# Fitting a Three-Helix Minibinder to a DUF1573 Domain, Substitution by Substitution

The target is a DUF1573 domain-containing protein from Flavobacteriia. The site considered here poses a mixed chemical problem. Its strands present Tyr73, Val119 and Phe127 beside polar Asp74, Gln76 and Thr117. The neighbouring loops add greasy Ile30 and Ile126, but also charged Lys35, Lys124 and Asp125. A binder must cover the greasy patches without leaving the polar groups poorly matched.

The target sequence is: MIKFTTMKKLVLLFILTITISACDFRKPDIANVRKTKMEIENPDRHYYPILRGSELSAEYKFYNRGNEPLIIYDVQASCGCIEIDFPSTSIGKDDFGFITLDYDSAKNIGYVEFYITIVANTEKDIFTTIKFDLNVVTSPHYTQDYEEIYLQRRKEKLAGEVDGDLTQQGYYVDEERTIR

The binder is a 68-residue minibinder made of three helices, with a run of aspartates at the start of helix 1. At the outset, the model does not place it on the target with confidence.

The starting binder sequence is: DDDDDDDNQDQILQLYMQLKYLMRQRKGSFTRRQIRQLLRRMLRLAQENGASPSTIRALRFLIQRVDQ

Backbone model:
């Protein structure tokens, strides 16, 4: 119907715009890939401030919660200042993997917020977004102040515990209500 | 129907992977300009067909990365 006509037009336009590279539209055929569910630990994170010029290494653990192999086709960041590593092989049912982000703060100062888009065979939407933010500062005094405040809160507030020991990774997450 | 949304996601994934493949094959400035124009056209068509917010966001990120 109209959707089929639009698809044909997109394919034709794609071919026409690639005047030098002929016959490449058949190579990747990932249509009808069976879908699964992905769960990412602490997908929205608030990292402690870092000194400008420092690197931040963020590791996102993700799980396959569905019944088909989980395949990550690509991971993209909103900034070229972030290097990305992700598994090239599928993740089996009830298994997990890691996405690693290495952020170079040399050209940033103040509050920054980054979005990471994961392209996978996930149900409902093949694009999943995770994010992190932080302040990039020029004085070690500011970084120490935030760390001290966090450590104090940890001793007072989280002694009753929270799954996933986040205190050694230099970030916190928003408190989530049990009512969704 | 709900099947139309799944078919749309599969189509977008296939086009995304074809685009990424082409970007690896050709790194010259001429090819980069053609890729930008295609991405903008894909974004417009996705918006006109009511694509998901996540799809729109992903296409916008790709355009930003190509444009700087």
């Amino acid at each position: 119907m109209i959707k089929f006509t639009t698809m044909k037009k997109l394919v034709l336009l794609f071919i026409l715009t690639i005047t030098i590279s002929a016959c490449d539209f058949r190579k990747p055929d990932i249509a009808n890939v069976r879908k699964t569910k992905m769960e990412i630990e602490n997908p929205d994170r608030h990292y402690y401030p870092i000194l400008r010029g420092s690197e931040l290494s963020a590791e996102y653990k993700f799980y396959n919660r569905g019944n088909e192999p989980l395949i990550i086709y690509d991971v993209q960041a909103s900034c070229g200042c972030i290097e990305i590593d992700f598994p090239s092989t599928s993740i089996g049912k009830d298994d997990f993997g890691f996405i690693t982000l290495d952020y170079d703060s040399a050209k940033n100062i103040g509050y920054v917020e980054f979005y990471i888009t994961i392209v996978a065979n996930t149900e409902k939407d093949i694009f999943t977004t995770i994010k992190f933010d932080l302040n990039v500062v020029t004085s070690p005094h500011y970084t120490q102040d935030y760390e001290e405040i966090y450590l104090q809160r940890r001793k007072e507030k989280l002694a009753g515990e929270v799954d996933g020991d986040l205190t050694q990774q230099g970030y916190y997450v928003d408190e989530e209500r049990t009512i969704r | 129907d709900d099947d139309d949304d799944d078919d749309n996601q599969d189509q977008i994934l296939q086009l995304y992977m074809q685009l990424k493949y082409l970007m690896r094959q050709r790194k010259g400035s001429f090819t980069r300009r053609q890729i930008r124009q295609l991405l903008r056209r894909m974004l417009r068509l996705a918006q006109e067909n009511g694509a998901s917010p996540s799809t729109i966001r992903a296409l916008r990120f790709l355009i930003q990365r190509v444009d700087q």

Structures and outcomes alike are computed, not measured: each sequence change is judged by how favourably a structure prediction model rates the resulting interface. Whether any of these designs really binds is unknown. Each mutant is compared with the working design, meaning the best one so far.

## D6N + L15Y

Both substitutions sit in helix 1. D6N removes a negative charge but keeps a similar size, while L15Y exchanges an aliphatic side chain for a larger aromatic one with a hydroxyl. The starting pose is too uncertain to say what either old residue touches.

The modelled interaction stays about level, so the starting sequence remains the working design. The mutant has no reliable pose either, and the contacts cannot explain the result.

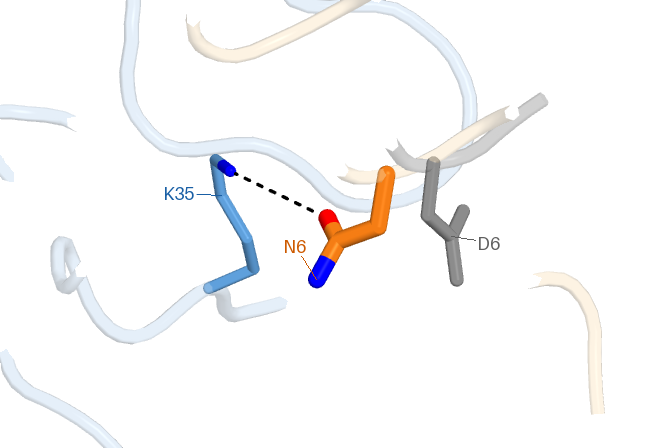
Close-up of D6N, with the old side chain gray, the new one orange and the target's Lys35 blue. In every panel, a dashed line is a polar contact in that particular model; the text follows the consensus of the predictions, so the two can differ.

## S54P + F61M

These substitutions are in helix 3. S54P replaces a small polar residue with a rigid one, and F61M trades an aromatic ring for a flexible, still greasy chain. The contacts of the old residues remain unresolved.

Again there is no real change in the modelled interaction, and the working design stays as it is. Without a dependable pose, no contact-based reason can be given.

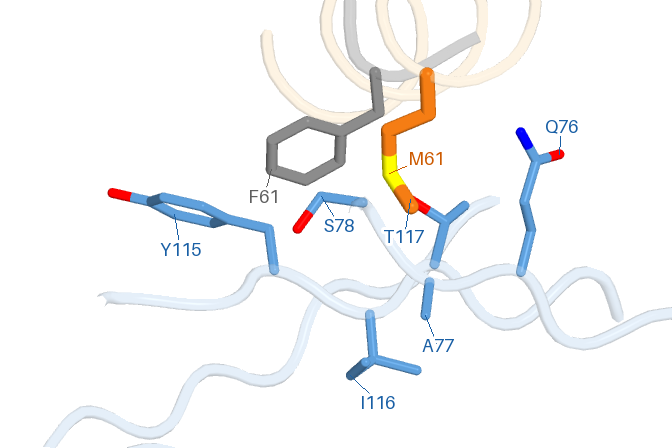
Close-up of F61M, with the target's Gln76, Ala77, Ser78, Tyr115, Ile116 and Thr117.

## L13M + L38Q

L13M, in helix 1, swaps one greasy side chain for another. L38Q, in helix 2, puts a polar amide where there was a greasy side chain. Neither leucine has a contact that can be read with confidence.

This mutant is predicted to interact more weakly, and it is set aside. The pose stays unclear, so the loss cannot be assigned to either substitution.

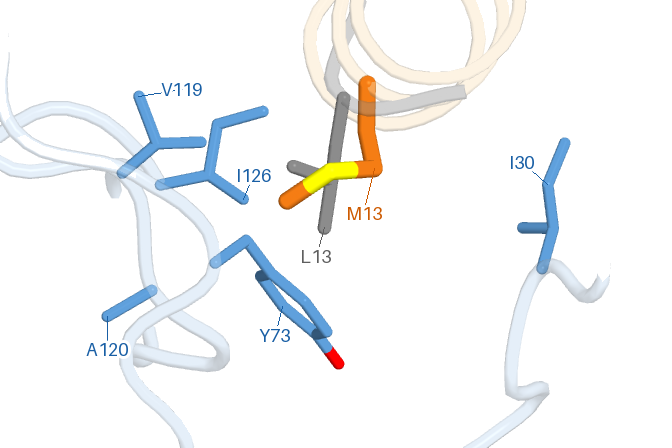
Close-up of L13M, with the target's Ile30, Tyr73, Val119, Ala120 and Ile126.

## D5I + S52P + A58F

D5I replaces a charged residue with a greasy one near the start of helix 1. S52P stiffens a loop, and A58F puts a large aromatic ring in helix 3 where there was only a methyl group. The old residues have no clear contacts.

The modelled interaction gets far stronger, and all three substitutions carry forward. Contacts can now be read: the binder's Ile5 lies against target Lys124, Pro52 just reaches Asp125, and Phe58 covers Gln76, Thr117 and Phe127. The new greasy surface probably helps, especially the broad contact of Phe58, but the three contributions are not separated.

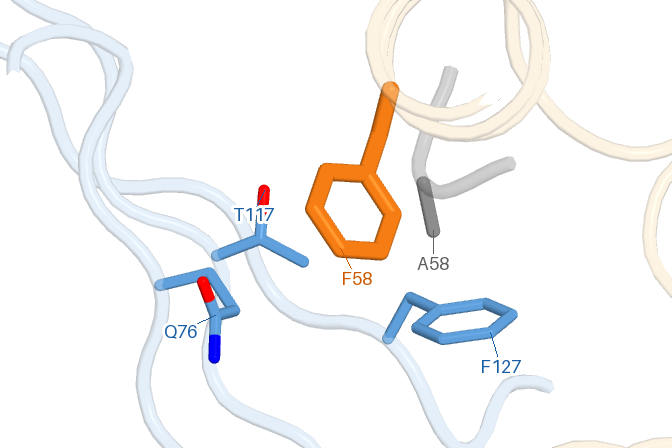
Close-up of A58F, with the target's Gln76, Thr117 and Phe127.

## L13Q + Q14H + N49Y

In the new working design, helix 1 residue Leu13 nestles against target Ile30, Tyr73 and Ile126. Its neighbour Gln14 only grazes Ile30, and Asn49 in helix 2 has no steady contact. The substitutions make position 13 polar and place aromatic rings at 14 and 49.

The modelled interaction becomes far weaker, and the confident pose disappears. The working design is kept. A polar glutamine is probably a poor match for the greasy pocket around Leu13, though the other two substitutions may share the blame.

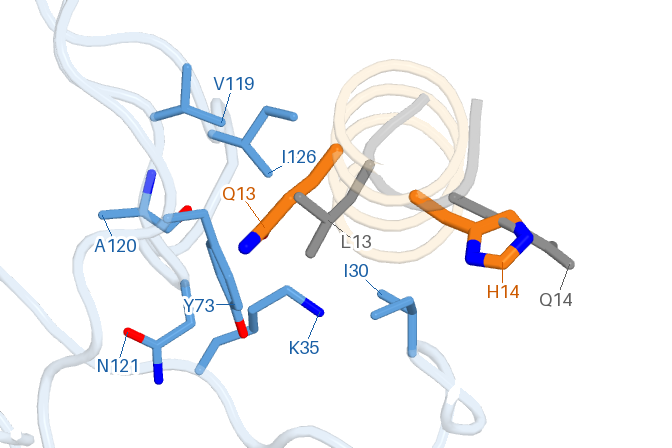
Close-up of Q14H and L13Q, the mutant laid onto the earlier design's pose, with the target's Ile30, Lys35, Tyr73, Val119, Ala120, Asn121 and Ile126.

## Y16L + F61H

Tyr16, in helix 1, hydrogen-bonds to target Asp74 and also lies against Val119 and Phe127. In helix 3, Phe61 rests on target Ser78. Y16L keeps a greasy side chain but loses the ring and hydroxyl; F61H keeps a ring but makes it more polar.

A far weaker interaction is predicted, with no trustworthy pose, so neither substitution is retained. Leucine cannot replace the tyrosine's hydrogen bond, a likely part of the loss, but F61H is not tested separately.

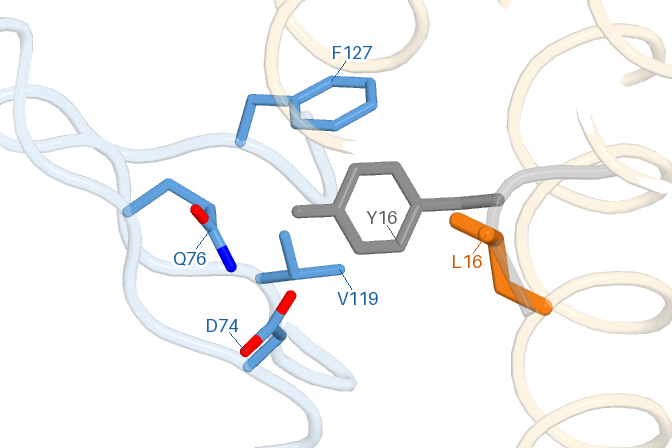
Close-up of Y16L, with the target's Asp74, Gln76, Val119 and Phe127.

## D6N + Q14A

D6N returns, now on a design with a readable interface. Asp6 makes only slight contact with target Lys124, and Gln14 just brushes Ile30. Both are in helix 1; Q14A shortens its side chain to a methyl group.

The modelled interaction gets stronger, and both substitutions join the working design. Asn6 now lies against target Lys35 and hydrogen-bonds to the backbone of Lys124, while Ala14 sits against Pro28. Leu59, in helix 3, also gains contact with Phe127. The amide's new hydrogen bond may help, but the pair does not show which substitution matters more.

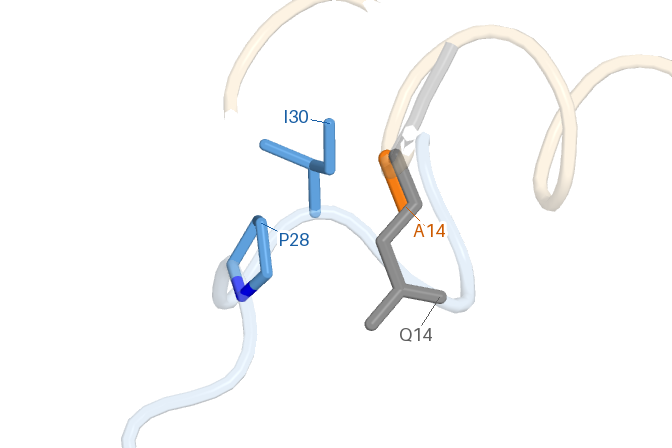
Close-up of Q14A, with the target's Pro28 and Ile30.

## Y16M + F58L

Tyr16 still bonds to target Asp74 and covers Val119 and Phe127. Phe58, in helix 3, covers Gln76, Thr117 and Phe127. Both substitutions replace an aromatic side chain with a greasy, non-aromatic one.

The result is a far weaker modelled interaction and no confident pose; the working design stands. Greasiness alone probably does not make up for the lost aromatic surface and tyrosine hydroxyl, although the two positions change together.

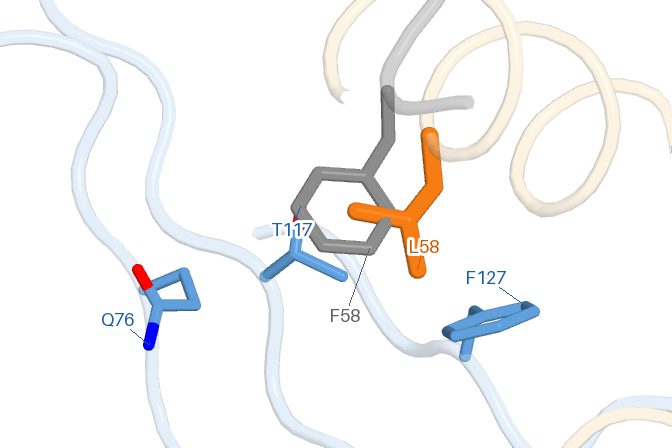
Close-up of F58L, the mutant laid onto the earlier design's pose, with the target's Gln76, Thr117 and Phe127.

## Q11I + L15Y

Gln11 and Leu15, both in helix 1, have no steady target contact. Q11I makes its position greasy, and L15Y brings back the larger aromatic side chain.

The modelled interaction is essentially unchanged, and the working design is kept. Ile11 brushes target Phe25, Tyr15 finds no steady partner, and nearby Met17 loses its contact with Ile30. Such small changes at the edge fit a level outcome.

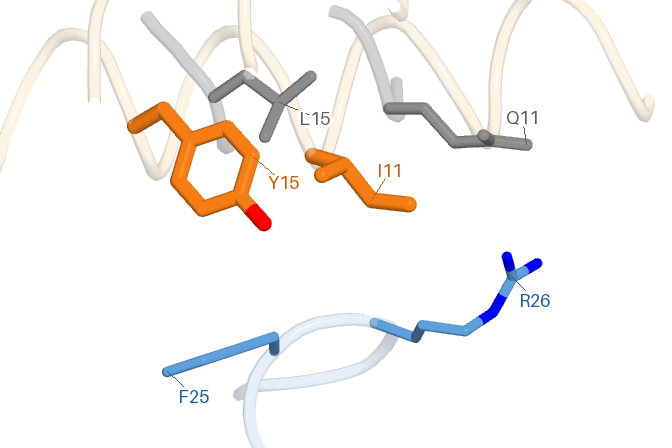
Close-up of Q11I and L15Y, with the target's Phe25 and Arg26.

## Q9A + R24K + F61M

Gln9, in helix 1, touches target Lys124 and Asp125 and hydrogen-bonds to the backbone of Ile126. Arg24, further along the helix, has no steady contact, while Phe61 in helix 3 rests on Ser78. The substitutions remove the glutamine's amide, keep the positive charge at 24 and replace the ring at 61.

The modelled interaction is far weaker, so none of the three is adopted. The pose shifts: Met61 reaches Gln76 and Ser78, and Ser54 and Phe58 gain contacts, but Ile5, Asn6 and Ile12 lose theirs with Lys124, Lys35 and Ile126 respectively. Weaker hold by helix 1 may outweigh the gains in helix 3; no single substitution can be blamed.

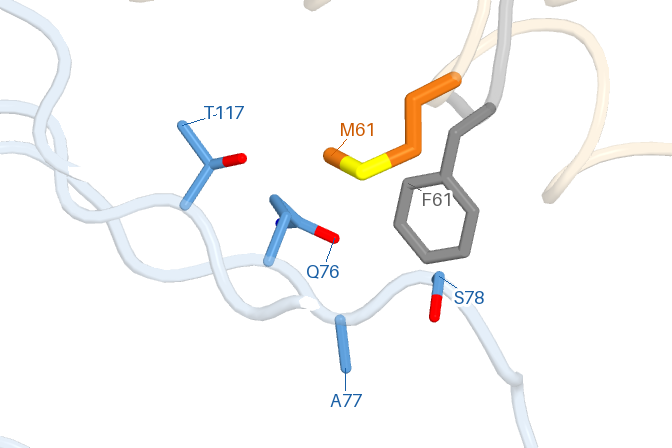
Close-up of F61M, the old binder laid onto the new pose, with the target's Gln76, Ala77, Ser78 and Thr117.

## Q11I + A14G

Gln11 remains without a steady contact, and Ala14 sits against target Pro28. Q11I adds greasy surface, while A14G removes the last side-chain carbon at its position.

No clear shift in the modelled interaction follows, and the working design is unchanged. Ile11 finds no steady contact, Gly14 only grazes Pro28 and Ile30, and Gln9 gains a hydrogen bond to the backbone of Lys124. The methyl group of Ala14 probably contributes little.

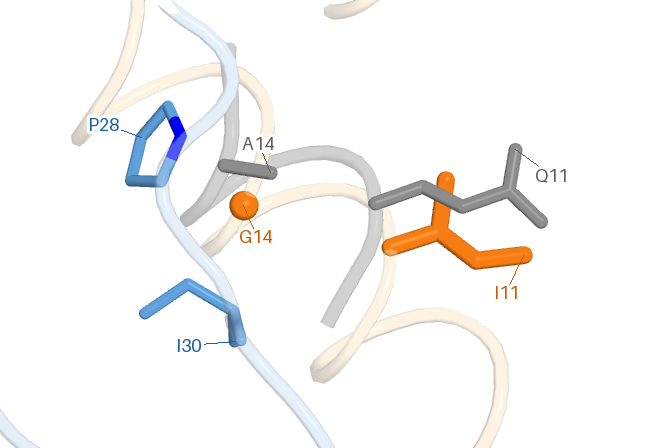
Close-up of A14G and Q11I, with the target's Pro28 and Ile30.

## Q9A + A14G

Here Q9A returns without R24K or F61M. Gln9 still touches Lys124 and Asp125 and bonds to the backbone of Ile126; Ala14 still meets Pro28.

The modelled interaction holds about level, and neither substitution is carried forward. Ala9 keeps only light contact with Lys35, Lys124 and Ile126, Gly14 grazes Ile30, and Thr55 in helix 3 gains contact with Asp125. The glutamine's hydrogen bond therefore seems dispensable in this setting, and Q9A alone is unlikely to explain the earlier large loss.

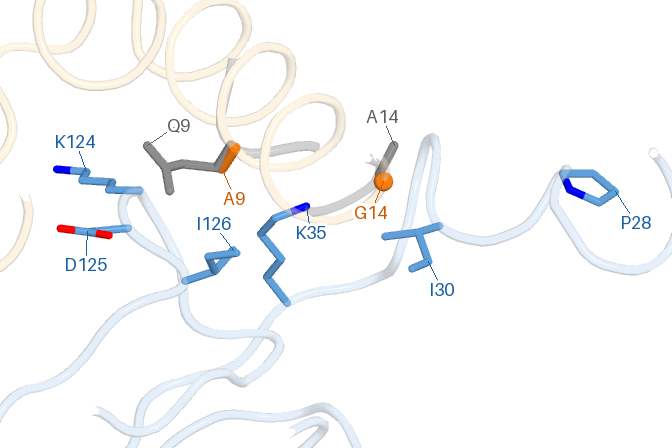
Close-up of Q9A and A14G, with the target's Pro28, Ile30, Lys35, Lys124, Asp125 and Ile126.

## Y16R + K20R

Tyr16 makes its familiar contacts with Asp74, Val119 and Phe127. One turn along helix 1, Lys20 lies against Asp74 and hydrogen-bonds to the backbone of Tyr73. Both become arginine, which is positively charged and could in principle suit Asp74.

Instead, the modelled interaction gets far weaker. The binder adopts a different pose in which neither arginine has a steady target contact, and the working design is kept. Charge probably cannot stand in for the tyrosine's aromatic surface, but the effect of K20R is not isolated.

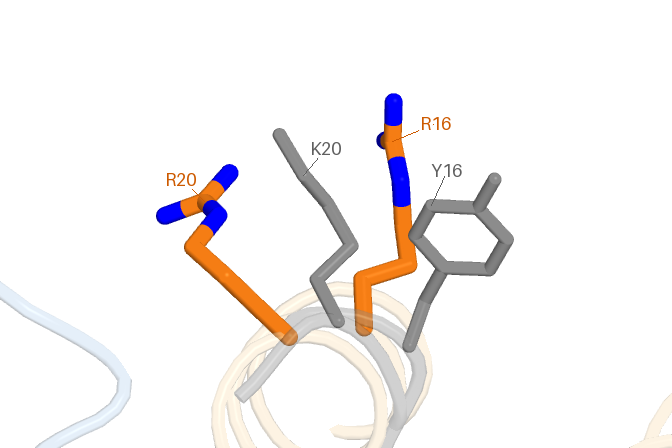
Close-up of Y16R and K20R, the old binder laid onto the new pose, with no target residue close enough to be drawn.

## A14R + Q18L + R57L

Ala14 meets target Pro28, Gln18 in helix 1 has no steady contact, and Arg57 in helix 3 lies against Tyr115. The substitutions add a long charged side chain at 14 and greasy ones at 18 and 57.

This mutant is predicted to interact far more weakly, and the working design remains. Arg14 barely reaches Ala31, Leu57 loses Tyr115, and Met17 and Leu59 lose Ile30 and Phe127. Arginine's bulk at 14 may be hard to fit, but losing Arg57 could matter just as much.

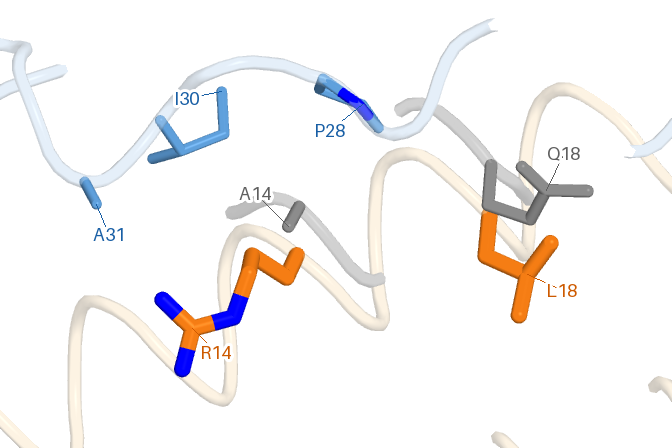
Close-up of A14R and Q18L, with the target's Pro28, Ile30 and Ala31.

## N6E + T55M + R65D

Asn6 lies against Lys35 and bonds to the backbone of Lys124. In helix 3, Thr55 hydrogen-bonds to Asp125 and touches Phe127, while Arg65 just meets Gln76. N6E adds negative charge, T55M removes a hydroxyl, and R65D reverses a charge.

The modelled interaction falls far, the pose is no longer confident, and all three substitutions are dropped. Methionine cannot replace the threonine's side-chain hydrogen bond, a plausible contributor. Glutamate's charge should suit the nearby lysines, so simple charge matching does not explain the result.

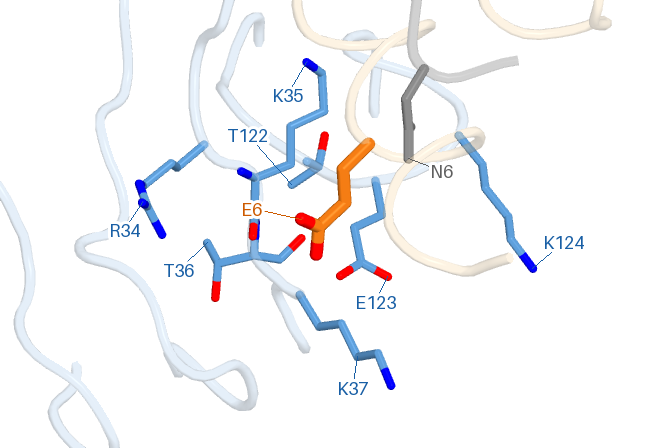
Close-up of N6E, the mutant laid onto the earlier design's pose, with the target's Arg34, Lys35, Thr36, Lys37, Thr122, Glu123 and Lys124.

## A14G + R26P

Ala14 again starts against Pro28, while Arg26, in the loop after helix 1, has no steady contact. A14G trims the side chain, and R26P introduces a rigid residue.

The modelled interaction barely differs, so the working design stays in place. Gly14 only brushes Ile30, Pro26 makes no steady contact, and Met17 loses Ile30. These positions seem to carry little of the predicted interaction.

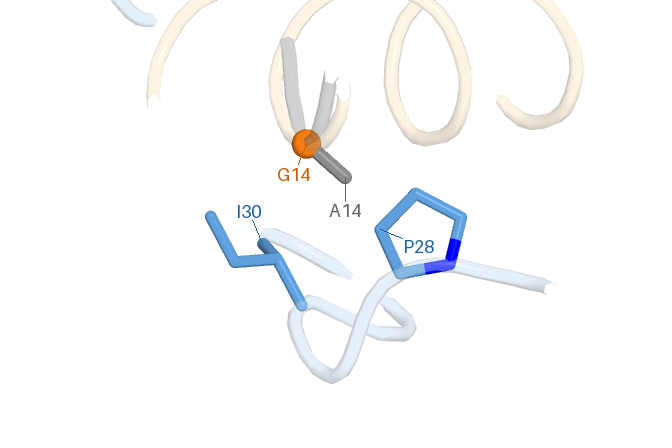
Close-up of A14G, the old binder laid onto the new pose, with the target's Pro28 and Ile30.

## The best design overall

The strongest modelled design is the D6N + Q14A mutant, which also carries D5I, S52P and A58F. Its predicted interaction is far stronger than the starting design's, and its pose is confident.

The final binder sequence is: DDDDINDNQDQILALYMQLKYLMRQRKGSFTRRQIRQLLRRMLRLAQENGAPPSTIRFLRFLIQRVDQ

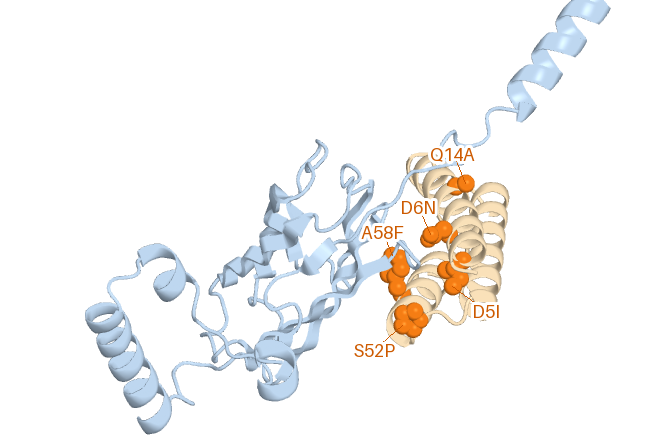
The whole final complex, with the target pale blue, the binder pale orange and the side chains that differ from the start shown as orange spheres.

## What this target wants from a binder

The predictions favor a greasy and aromatic centre framed by polar contacts. At position 16 in helix 1, they favor tyrosine, which combines a ring for Val119 and Phe127 with a hydrogen bond to Asp74. Leucine, methionine and arginine all accompany large losses there, though always alongside another substitution. Position 13 appears to want a greasy side chain for Ile30, Tyr73 and Ile126; glutamine is best avoided.

In helix 3, phenylalanine at 58 suits the surface formed by Gln76, Thr117 and Phe127, and phenylalanine at 61 is worth keeping beside Ser78. Threonine at 55 and arginine at 57 also look worth preserving, but their replacements are tested only in groups.

Around the target's lysines, the model places Ile5 and Asn6 against Lys124 and Lys35, with salt bridges from Asp2 to Lys124 and from Asp10 to Lys35. Those two aspartates are never varied, so their importance is inferred from contacts alone. Position 14 favors something small: alanine and glycine perform alike, while arginine appears in a much weaker mutant. Positions 9, 11 and 15 look more forgiving, and leave room for change once the central contacts are secure.